Student: The target is a Bacteroidaceae phosphotyrosine protein phosphatase I domain-containing protein: MITEQYVSFGTAKLLKKAGFDEVCATFYSSKEGAPVLLHSRNSELEKKHYSRPTQALAARWLREVHGLNISACFNSNTYKSAVKGWFYMREDTNRNDPDSVYCDIQDYESYEAAFEAGLQKALKLIIKNKEQ

The starting antibody Fv is: VH: QVQLTESGPGLVAPSQSLSITCTVSGFSLTDYDVHWVRQPPGKGLEWLVVIEDDGNTYYNSALKSRLSISKDNSKSQVFLKMNSLQTDDTAMYYCARGRSAGYWGQGTTLTVSS VL: DIELTQSPATLSVTPGDSVSLSCRASQSLRKNLHWYQQKSHESPRLLIKYASHRNSGIPSRFSGSGSGTDFTLSINSVETEDFGMYFCQQSFSYPYTFGGGTKLEIK

This is the structural model for those sequences.
Amino acid sequence: MITEQYVSFGTAKLLKKAGFDEVCATFYSSKEGAPVLLHSRNSELEKKHYSRPTQALAARWLREVHGLNISACFNSNTYKSAVKGWFYMREDTNRNDPDSVYCDIQDYESYEAAFEAGLQKALKLIIKNKEQ
Amino acid sequence: QVQLTESGPGLVAPSQSLSITCTVSGFSLTDYDVHWVRQPPGKGLEWLVVIEDDGNTYYNSALKSRLSISKDNSKSQVFLKMNSLQTDDTAMYYCARGRSAGYWGQGTTLTVSS
Amino acid sequence: DIELTQSPATLSVTPGDSVSLSCRASQSLRKNLHWYQQKSHESPRLLIKYASHRNSGIPSRFSGSGSGTDFTLSINSVETEDFGMYFCQQSFSYPYTFGGGTKLEIK
Repeated sequence: MITEQYVSFGTAKLLKKAGFDEVCATFYSSKEGAPVLLHSRNSELEKKHYSRPTQALAARWLREVHGLNISACFNSNTYKSAVKGWFYMREDTNRNDPDSVYCDIQDYESYEAAFEAGLQKALKLIIKNKEQ
Repeated sequence: QVQLTESGPGLVAPSQSLSITCTVSGFSLTDYDVHWVRQPPGKGLEWLVVIEDDGNTYYNSALKSRLSISKDNSKSQVFLKMNSLQTDDTAMYYCARGRSAGYWGQGTTLTVSS
Repeated sequence: DIELTQSPATLSVTPGDSVSLSCRASQSLRKNLHWYQQKSHESPRLLIKYASHRNSGIPSRFSGSGSGTDFTLSINSVETEDFGMYFCQQSFSYPYTFGGGTKLEIK
């Protein structure tokens, strides 16, 4: 069954720390628990509760608010891999230099896994820049 | 405006050492990697070494025993040293910034001749 | 070390022709491959970064494609200033390596 892909608990924590405050249909109340159905945003939630956006919403927020574009790519020329791999790229749309692009060197087993890794890395960079 | 400029001795005798300096402007060495690349006359490009923004260094394994790299962030200078020079070390030596080297110096020629 | 094999070694063309230059890697690079132009007595000039991203100021007649082990630089309607050497370079793993080059020359 194909369903919407939501960010992981770890990514949701990073999103809140990075300042994500868009309205979501569900949130994480714990790492192990089922998502809680409540239309809310991070600023309305308790400290250890985290909004649970789709990967698409998180990606759009990164792109529109921070100028960070995340892409998941298929490695079509991998000949020796037992499983064809996915990887992510990150582009800083606010920069105009050779270092505005990054391509990951690690393989992932799915589009969504590569995409999640890219989201997390972008969020960690945002958090690092906020911490002096 | 980003600039890199190499300076070196030009002519060196075999078995002696090379010391060349890359002076950079328009960016901080604490923010970007700097690479050294050489090109023998009429031949292709050979990557030598990198010093990364955080000071980590990585060397071409074929040359590692003869190379060292360092930098002075406050002077905006990167230093390349190569020992035990031979005539086949004759080349143009470039410094360049970044993994997809978008900025290159003009290069400095080294001739190793007896 | 990752070997990059460029082909052909020489392309002889007339201005206005369209050409494709090949770079093949000995192992997957994902998209960590970059293309440079070098004219006589000049430093290399970055054309394409990360397989397909045109560097700032590079004319749109230059394009790159590929992923993994096979990469292509395309020049649509070659102009007289395009003649010179073309190199690929990988940044997947140290030591970084360059291809042997393709010479683009006037027919």

Where do they meet?

Tutor: All structures and effects here come from prediction, and real binding may differ. Numbering is sequential along each chain; antibody residues are marked heavy or light, and unmarked ones are the target's. The light chain covers strand residues Phe87, Met89, Val101 and Cys103, plus loop residue Ile105. Both chains meet the loop carrying Pro98 and Asp99.

Student: Light Ser28 hydrogen-bonds to Asn75; light Arg30 touches Phe87, Ile105 and Gln106 and salt-bridges Asp107. What is your verdict on glycine and tyrosine in their respective places?

Tutor: Very unfavourable; predicted binding drops, with no reliable placement. Losing those polar contacts may explain it. The start remains our template, the best design so far.

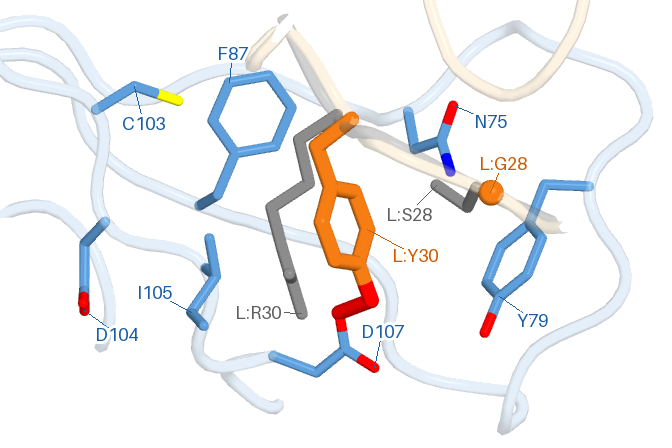
Light Gly28 and Tyr30 near Asn75, Phe87 and Asp107, with old side chains gray, new ones orange and target residues blue. These views use one predicted model apiece and draw its polar contacts as dashes; the text follows the consensus of the predictions, so the two can differ.

Student: Light Lys31 touches Phe87 and Met89, and light Phe92 touches Ile105. Would asparagine, methionine and tyrosine in place of light Arg30, Lys31 and Phe92 be preferred?

Tutor: Yes, predicted binding is far better, making this the template. Light Asn30 hydrogen-bonds to the Asp104 and Gln106 backbones, light Tyr92 to Ile105's, and light Asn32 to Asp104's. Light Met31 plausibly suits greasy Phe87 and Met89 better than charged lysine, though no replacement is isolated.

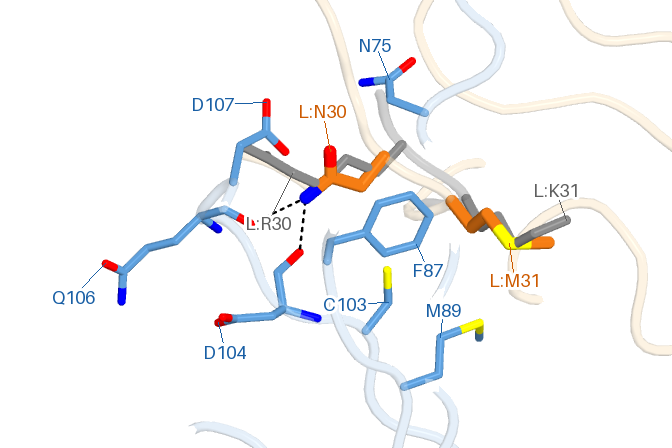
Light Asn30 and Met31 near Phe87, Met89, Asp104 and Gln106.

Student: Heavy Ser100 hydrogen-bonds to Pro98's backbone. Rate alanine in its place, with light Arg30 and Phe92 restored.

Tutor: Negative for predicted affinity. The Asp107 salt bridge returns, but backbone bonds to Pro98, Asp104 and Gln106 disappear, perhaps outweighing it.

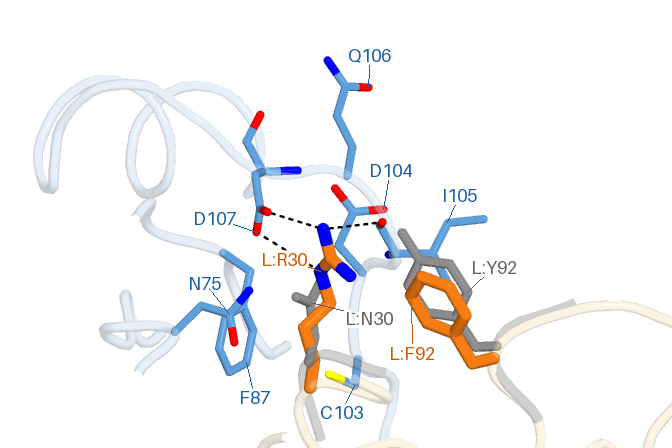
Light Arg30 and Phe92 near Ile105 and Asp107.

Student: With only those two light reversions, is binding less or more avid than the template's?

Tutor: Less avid, by prediction, so the loss does not require heavy Ala100. Again the backbone bonds to Asp104 and Gln106 go, a possible cause.

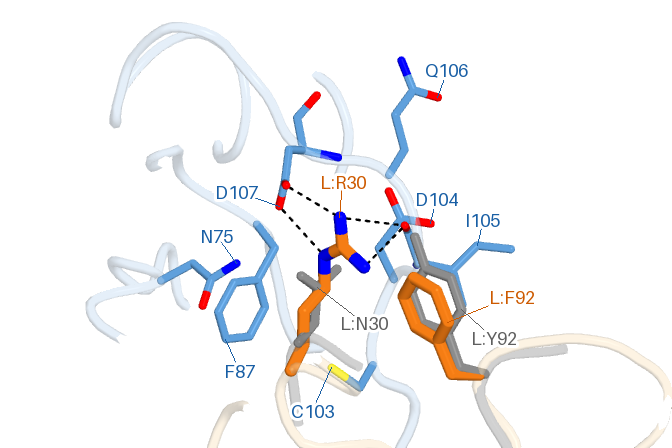
Light Arg30 and Phe92 near Asp104, Ile105 and Gln106.

Student: Heavy Arg97 salt-bridges Asp99, heavy Gly102 grazes Pro98, and heavy Tyr103 rests against it. Are leucine, aspartate and aspartate in their places better, worse or the same?

Tutor: Far worse, with no dependable complex predicted. Acidic Asp99 probably loses its partner and repels the added acids.

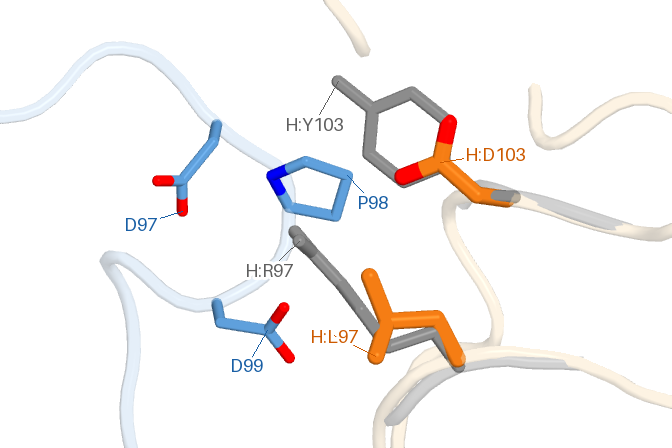
Heavy Leu97 and Asp103 near Pro98 and Asp99, overlaid on the template's pose.

Student: Light Ser28 bonds to Asn75; light Tyr50 covers Met89, Val101, Tyr102 and Cys103. Briefly: glutamine and lysine in their places, and binding?

Tutor: Severely impaired in the prediction, with contacts uncertain. Lysine likely suits that hydrophobic patch less than a ring does.

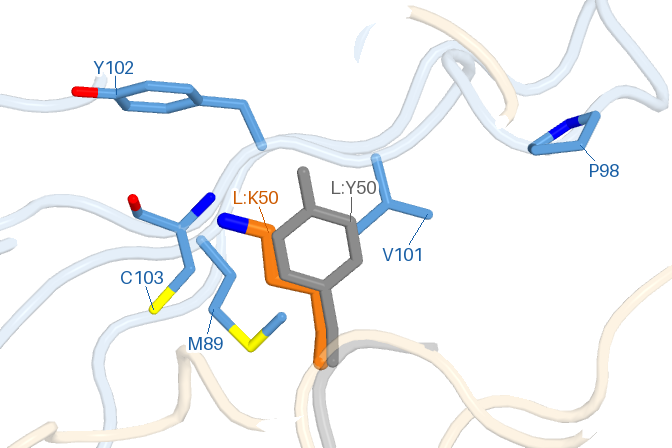
Light Lys50 near Met89, Val101 and Cys103, overlaid on the template's pose.

Student: Heavy Tyr32 contacts Arg95 and Asp99. Your verdict on valine in its place, with glutamine replacing heavy Ser100 and arginine replacing light Tyr50?

Tutor: Strongly unfavourable; expected binding falls, and no clear arrangement emerges. Charge on the hydrophobic patch is again one suspect.

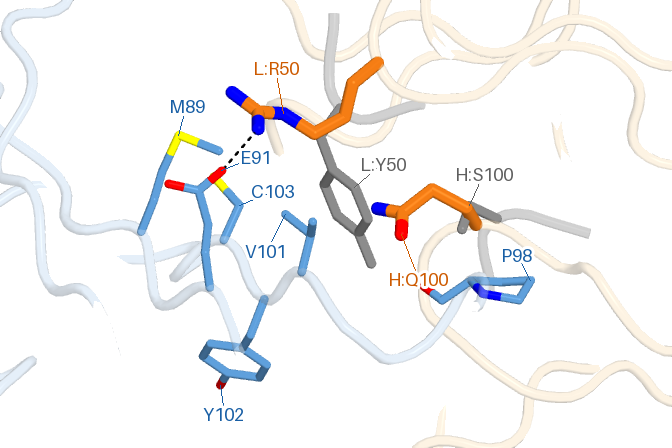
Light Arg50 and heavy Gln100 near Pro98, Val101 and Cys103.

Student: Heavy Gly98 grazes Asp99; heavy Tyr103 and light Lys49 touch Pro98, the lysine also bonding to Asp97's backbone. Would aspartate, glycine and arginine, respectively, be preferred?

Tutor: No, the template is predicted to bind far better. The variant's position is uncertain; it may uncover Pro98 and repel Asp99.

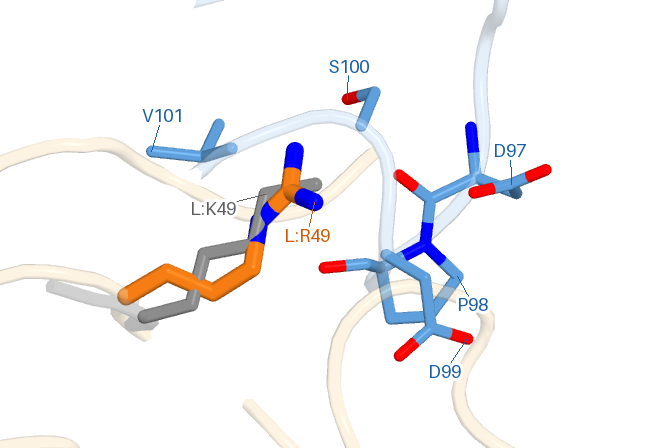
Light Arg49 near Asp97 and Pro98, overlaid on the template's pose.

Student: Heavy Gly102 and light Ser56 only brush Pro98 and Asn96, respectively. Rate threonine and aspartate in their places.

Tutor: Strongly negative for predicted affinity, with no trustworthy placement. Such faint contacts do not explain that; perhaps the heavy loop needs glycine's flexibility.

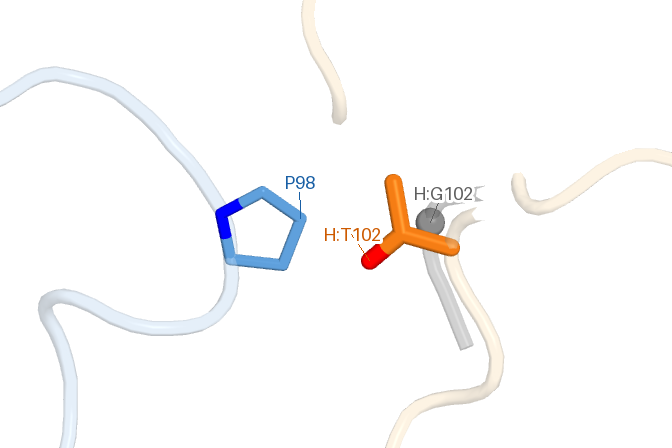
Heavy Thr102 near Pro98.

Student: Heavy Arg99 lies against Tyr102. With tyrosine in its place and valine replacing light Lys49, is binding less or more avid?

Tutor: Much less avid, as modelled, and the contacts are unresolved. Valine cannot make lysine's bond to Asp97, which may contribute.

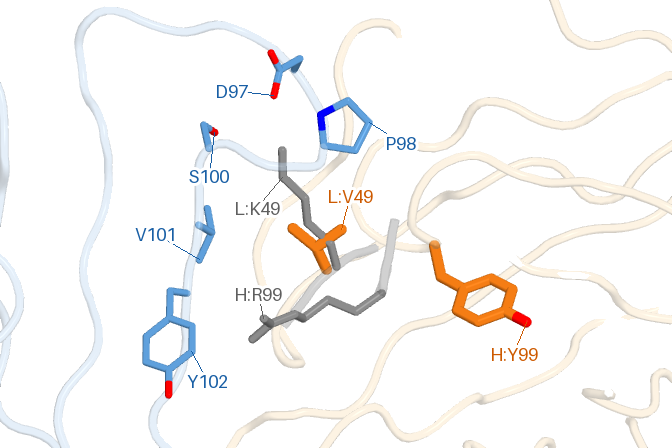
Light Val49 and heavy Tyr99 near Asp97 and Tyr102, overlaid on the template's pose.

Student: Light Met31 touches Phe87 and Met89; light Tyr92 holds Ile105. Is valine in place of each better, worse or the same?

Tutor: Far worse, without a convincing predicted complex. Valine may be too short to reach those surfaces.

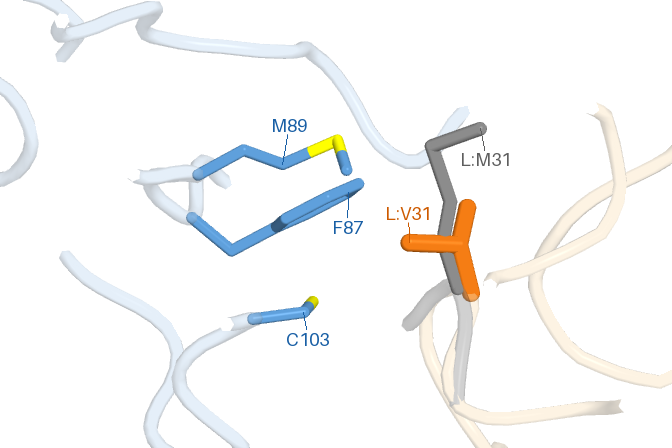
Light Val31 near Phe87 and Met89.

Student: Light Asn30, Met31 and Tyr50 all touch the strands. Briefly: phenylalanine, valine and lysine in their places, and binding?

Tutor: The step sharply impairs predicted binding, leaving no settled geometry. It probably sacrifices both backbone bonds and hydrophobic cover.

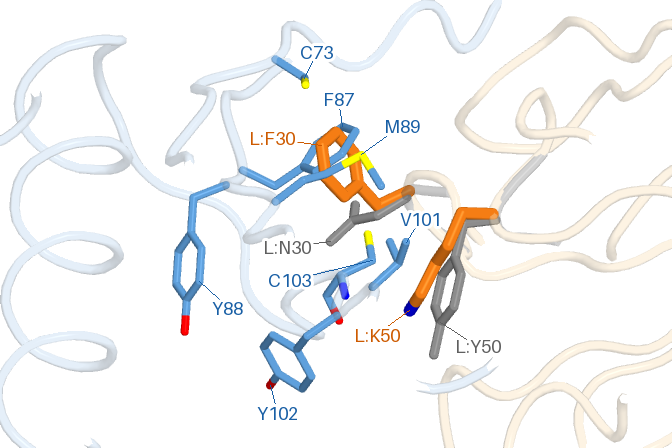
Light Phe30 and Lys50 near Phe87, Met89 and Val101, overlaid on the template's pose.

Student: Heavy Thr57 has no steady target contact. Your verdict on lysine in its place, with arginine and tyrosine replacing light Asn30 and Met31 beside Phe87?

Tutor: Favourable; predicted binding rises, and this becomes the template. Light Arg30 salt-bridges Asp107 and bonds to the backbone from Asp104 through Gln106. Light Tyr31 reaches Cys103 as well as Phe87 and Met89, while heavy Lys57 makes no lasting contact. Arginine featured in earlier losses, so its value may depend on its neighbours.

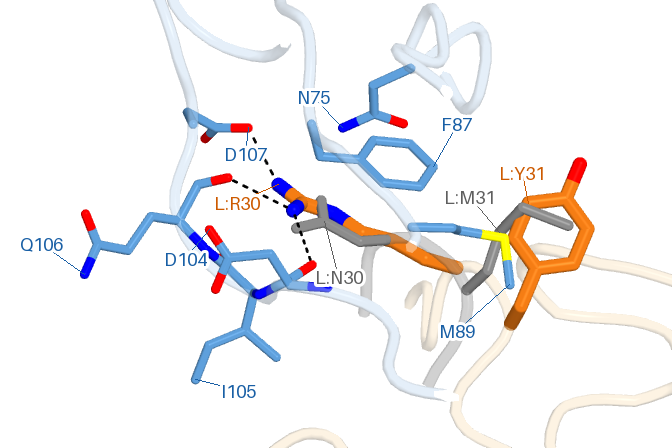
Light Arg30 and Tyr31 near Phe87, Met89 and Asp107.

Student: Light Asn55 touches Pro98, and light Tyr92 touches Ile105. Would aspartate and leucine in their places be preferred?

Tutor: Yes, predicted binding improves, and both enter the template. Each keeps its partner, so the cause is unclear. Elsewhere, light Ser28 gains bonds to Asn75 and Asn77, while light Arg30 loses those to Asp104 and Gln106.

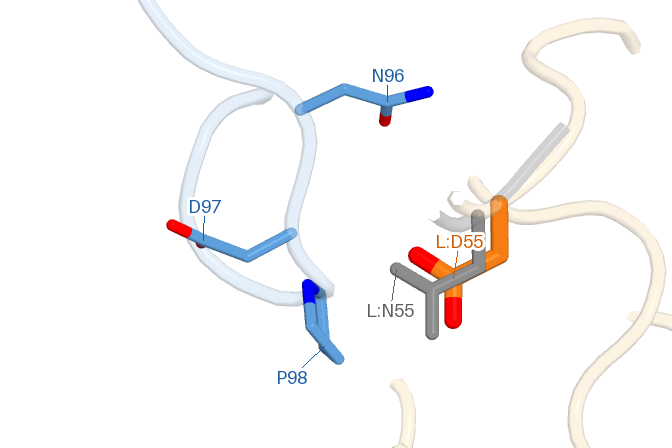
Light Asp55 near Asn96, Asp97 and Pro98.

Student: Rate histidine in place of that light Ser28, with glutamine replacing heavy Arg97, the partner of Asp99.

Tutor: Strongly negative for predicted affinity. Heavy Gln97 hardly reaches Asp99, and light His28 bonds to Ser76 instead of Asn75 and Asn77. Either disruption could be responsible.

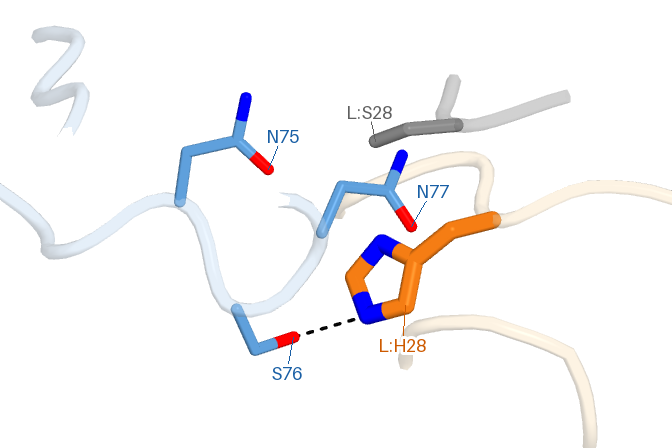
Light His28 near Asn75, Ser76 and Asn77.

Student: Light Arg30 pairs with Asp107, and light Asp55 touches Pro98. Are tryptophan and leucine in their places better, worse or the same?

Tutor: Far worse, with no credible fit predicted. Tryptophan cannot form the salt bridge and may crowd the site.

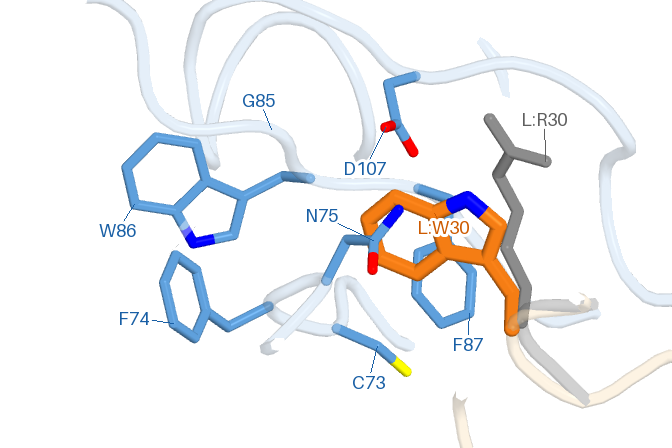
Light Trp30 near Phe87 and Asp107, overlaid on the template's pose.

Student: Which design is best overall?

Tutor: The one carrying heavy Lys57 and light Tyr31, Asp55 and Leu92, predicted to bind far better than the start: VH: QVQLTESGPGLVAPSQSLSITCTVSGFSLTDYDVHWVRQPPGKGLEWLVVIEDDGNKYYNSALKSRLSISKDNSKSQVFLKMNSLQTDDTAMYYCARGRSAGYWGQGTTLTVSS VL: DIELTQSPATLSVTPGDSVSLSCRASQSLRYNLHWYQQKSHESPRLLIKYASHRDSGIPSRFSGSGSGTDFTLSINSVETEDFGMYFCQQSLSYPYTFGGGTKLEIK

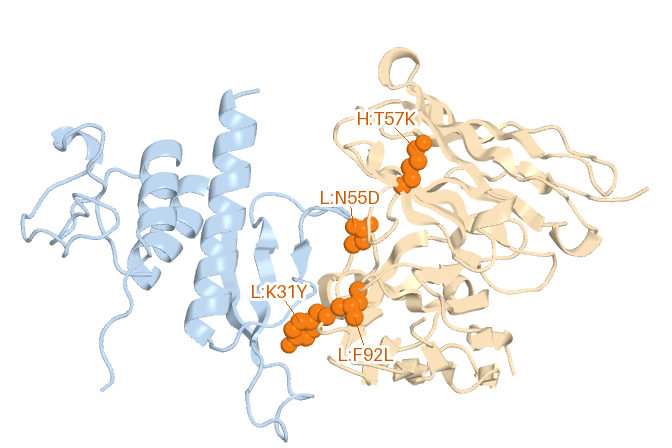
The final complex, target pale blue and binder pale orange, with side chains differing from the start as orange spheres.

Student: What does this target want from a binder?

Tutor: The predictions favour uncharged, bulky cover over the strands, from light Tyr31 and Tyr50, with light Leu92 against Ile105. Around that they favour polar partners: light Ser28 for Asn75 and Asn77, and light Arg30 for Asp107, or asparagine there for the nearby backbone. At the acidic loop, they favour keeping heavy Arg97 for Asp99, light Lys49 for Asp97's backbone, and heavy Ser100 and Tyr103 for Pro98.

They disfavour aromatics at light 30, positive charge at light 50, valines at light 31 and 92, and acids in the heavy loop facing Asp99. Every step combines replacements, so these individual preferences remain inferences.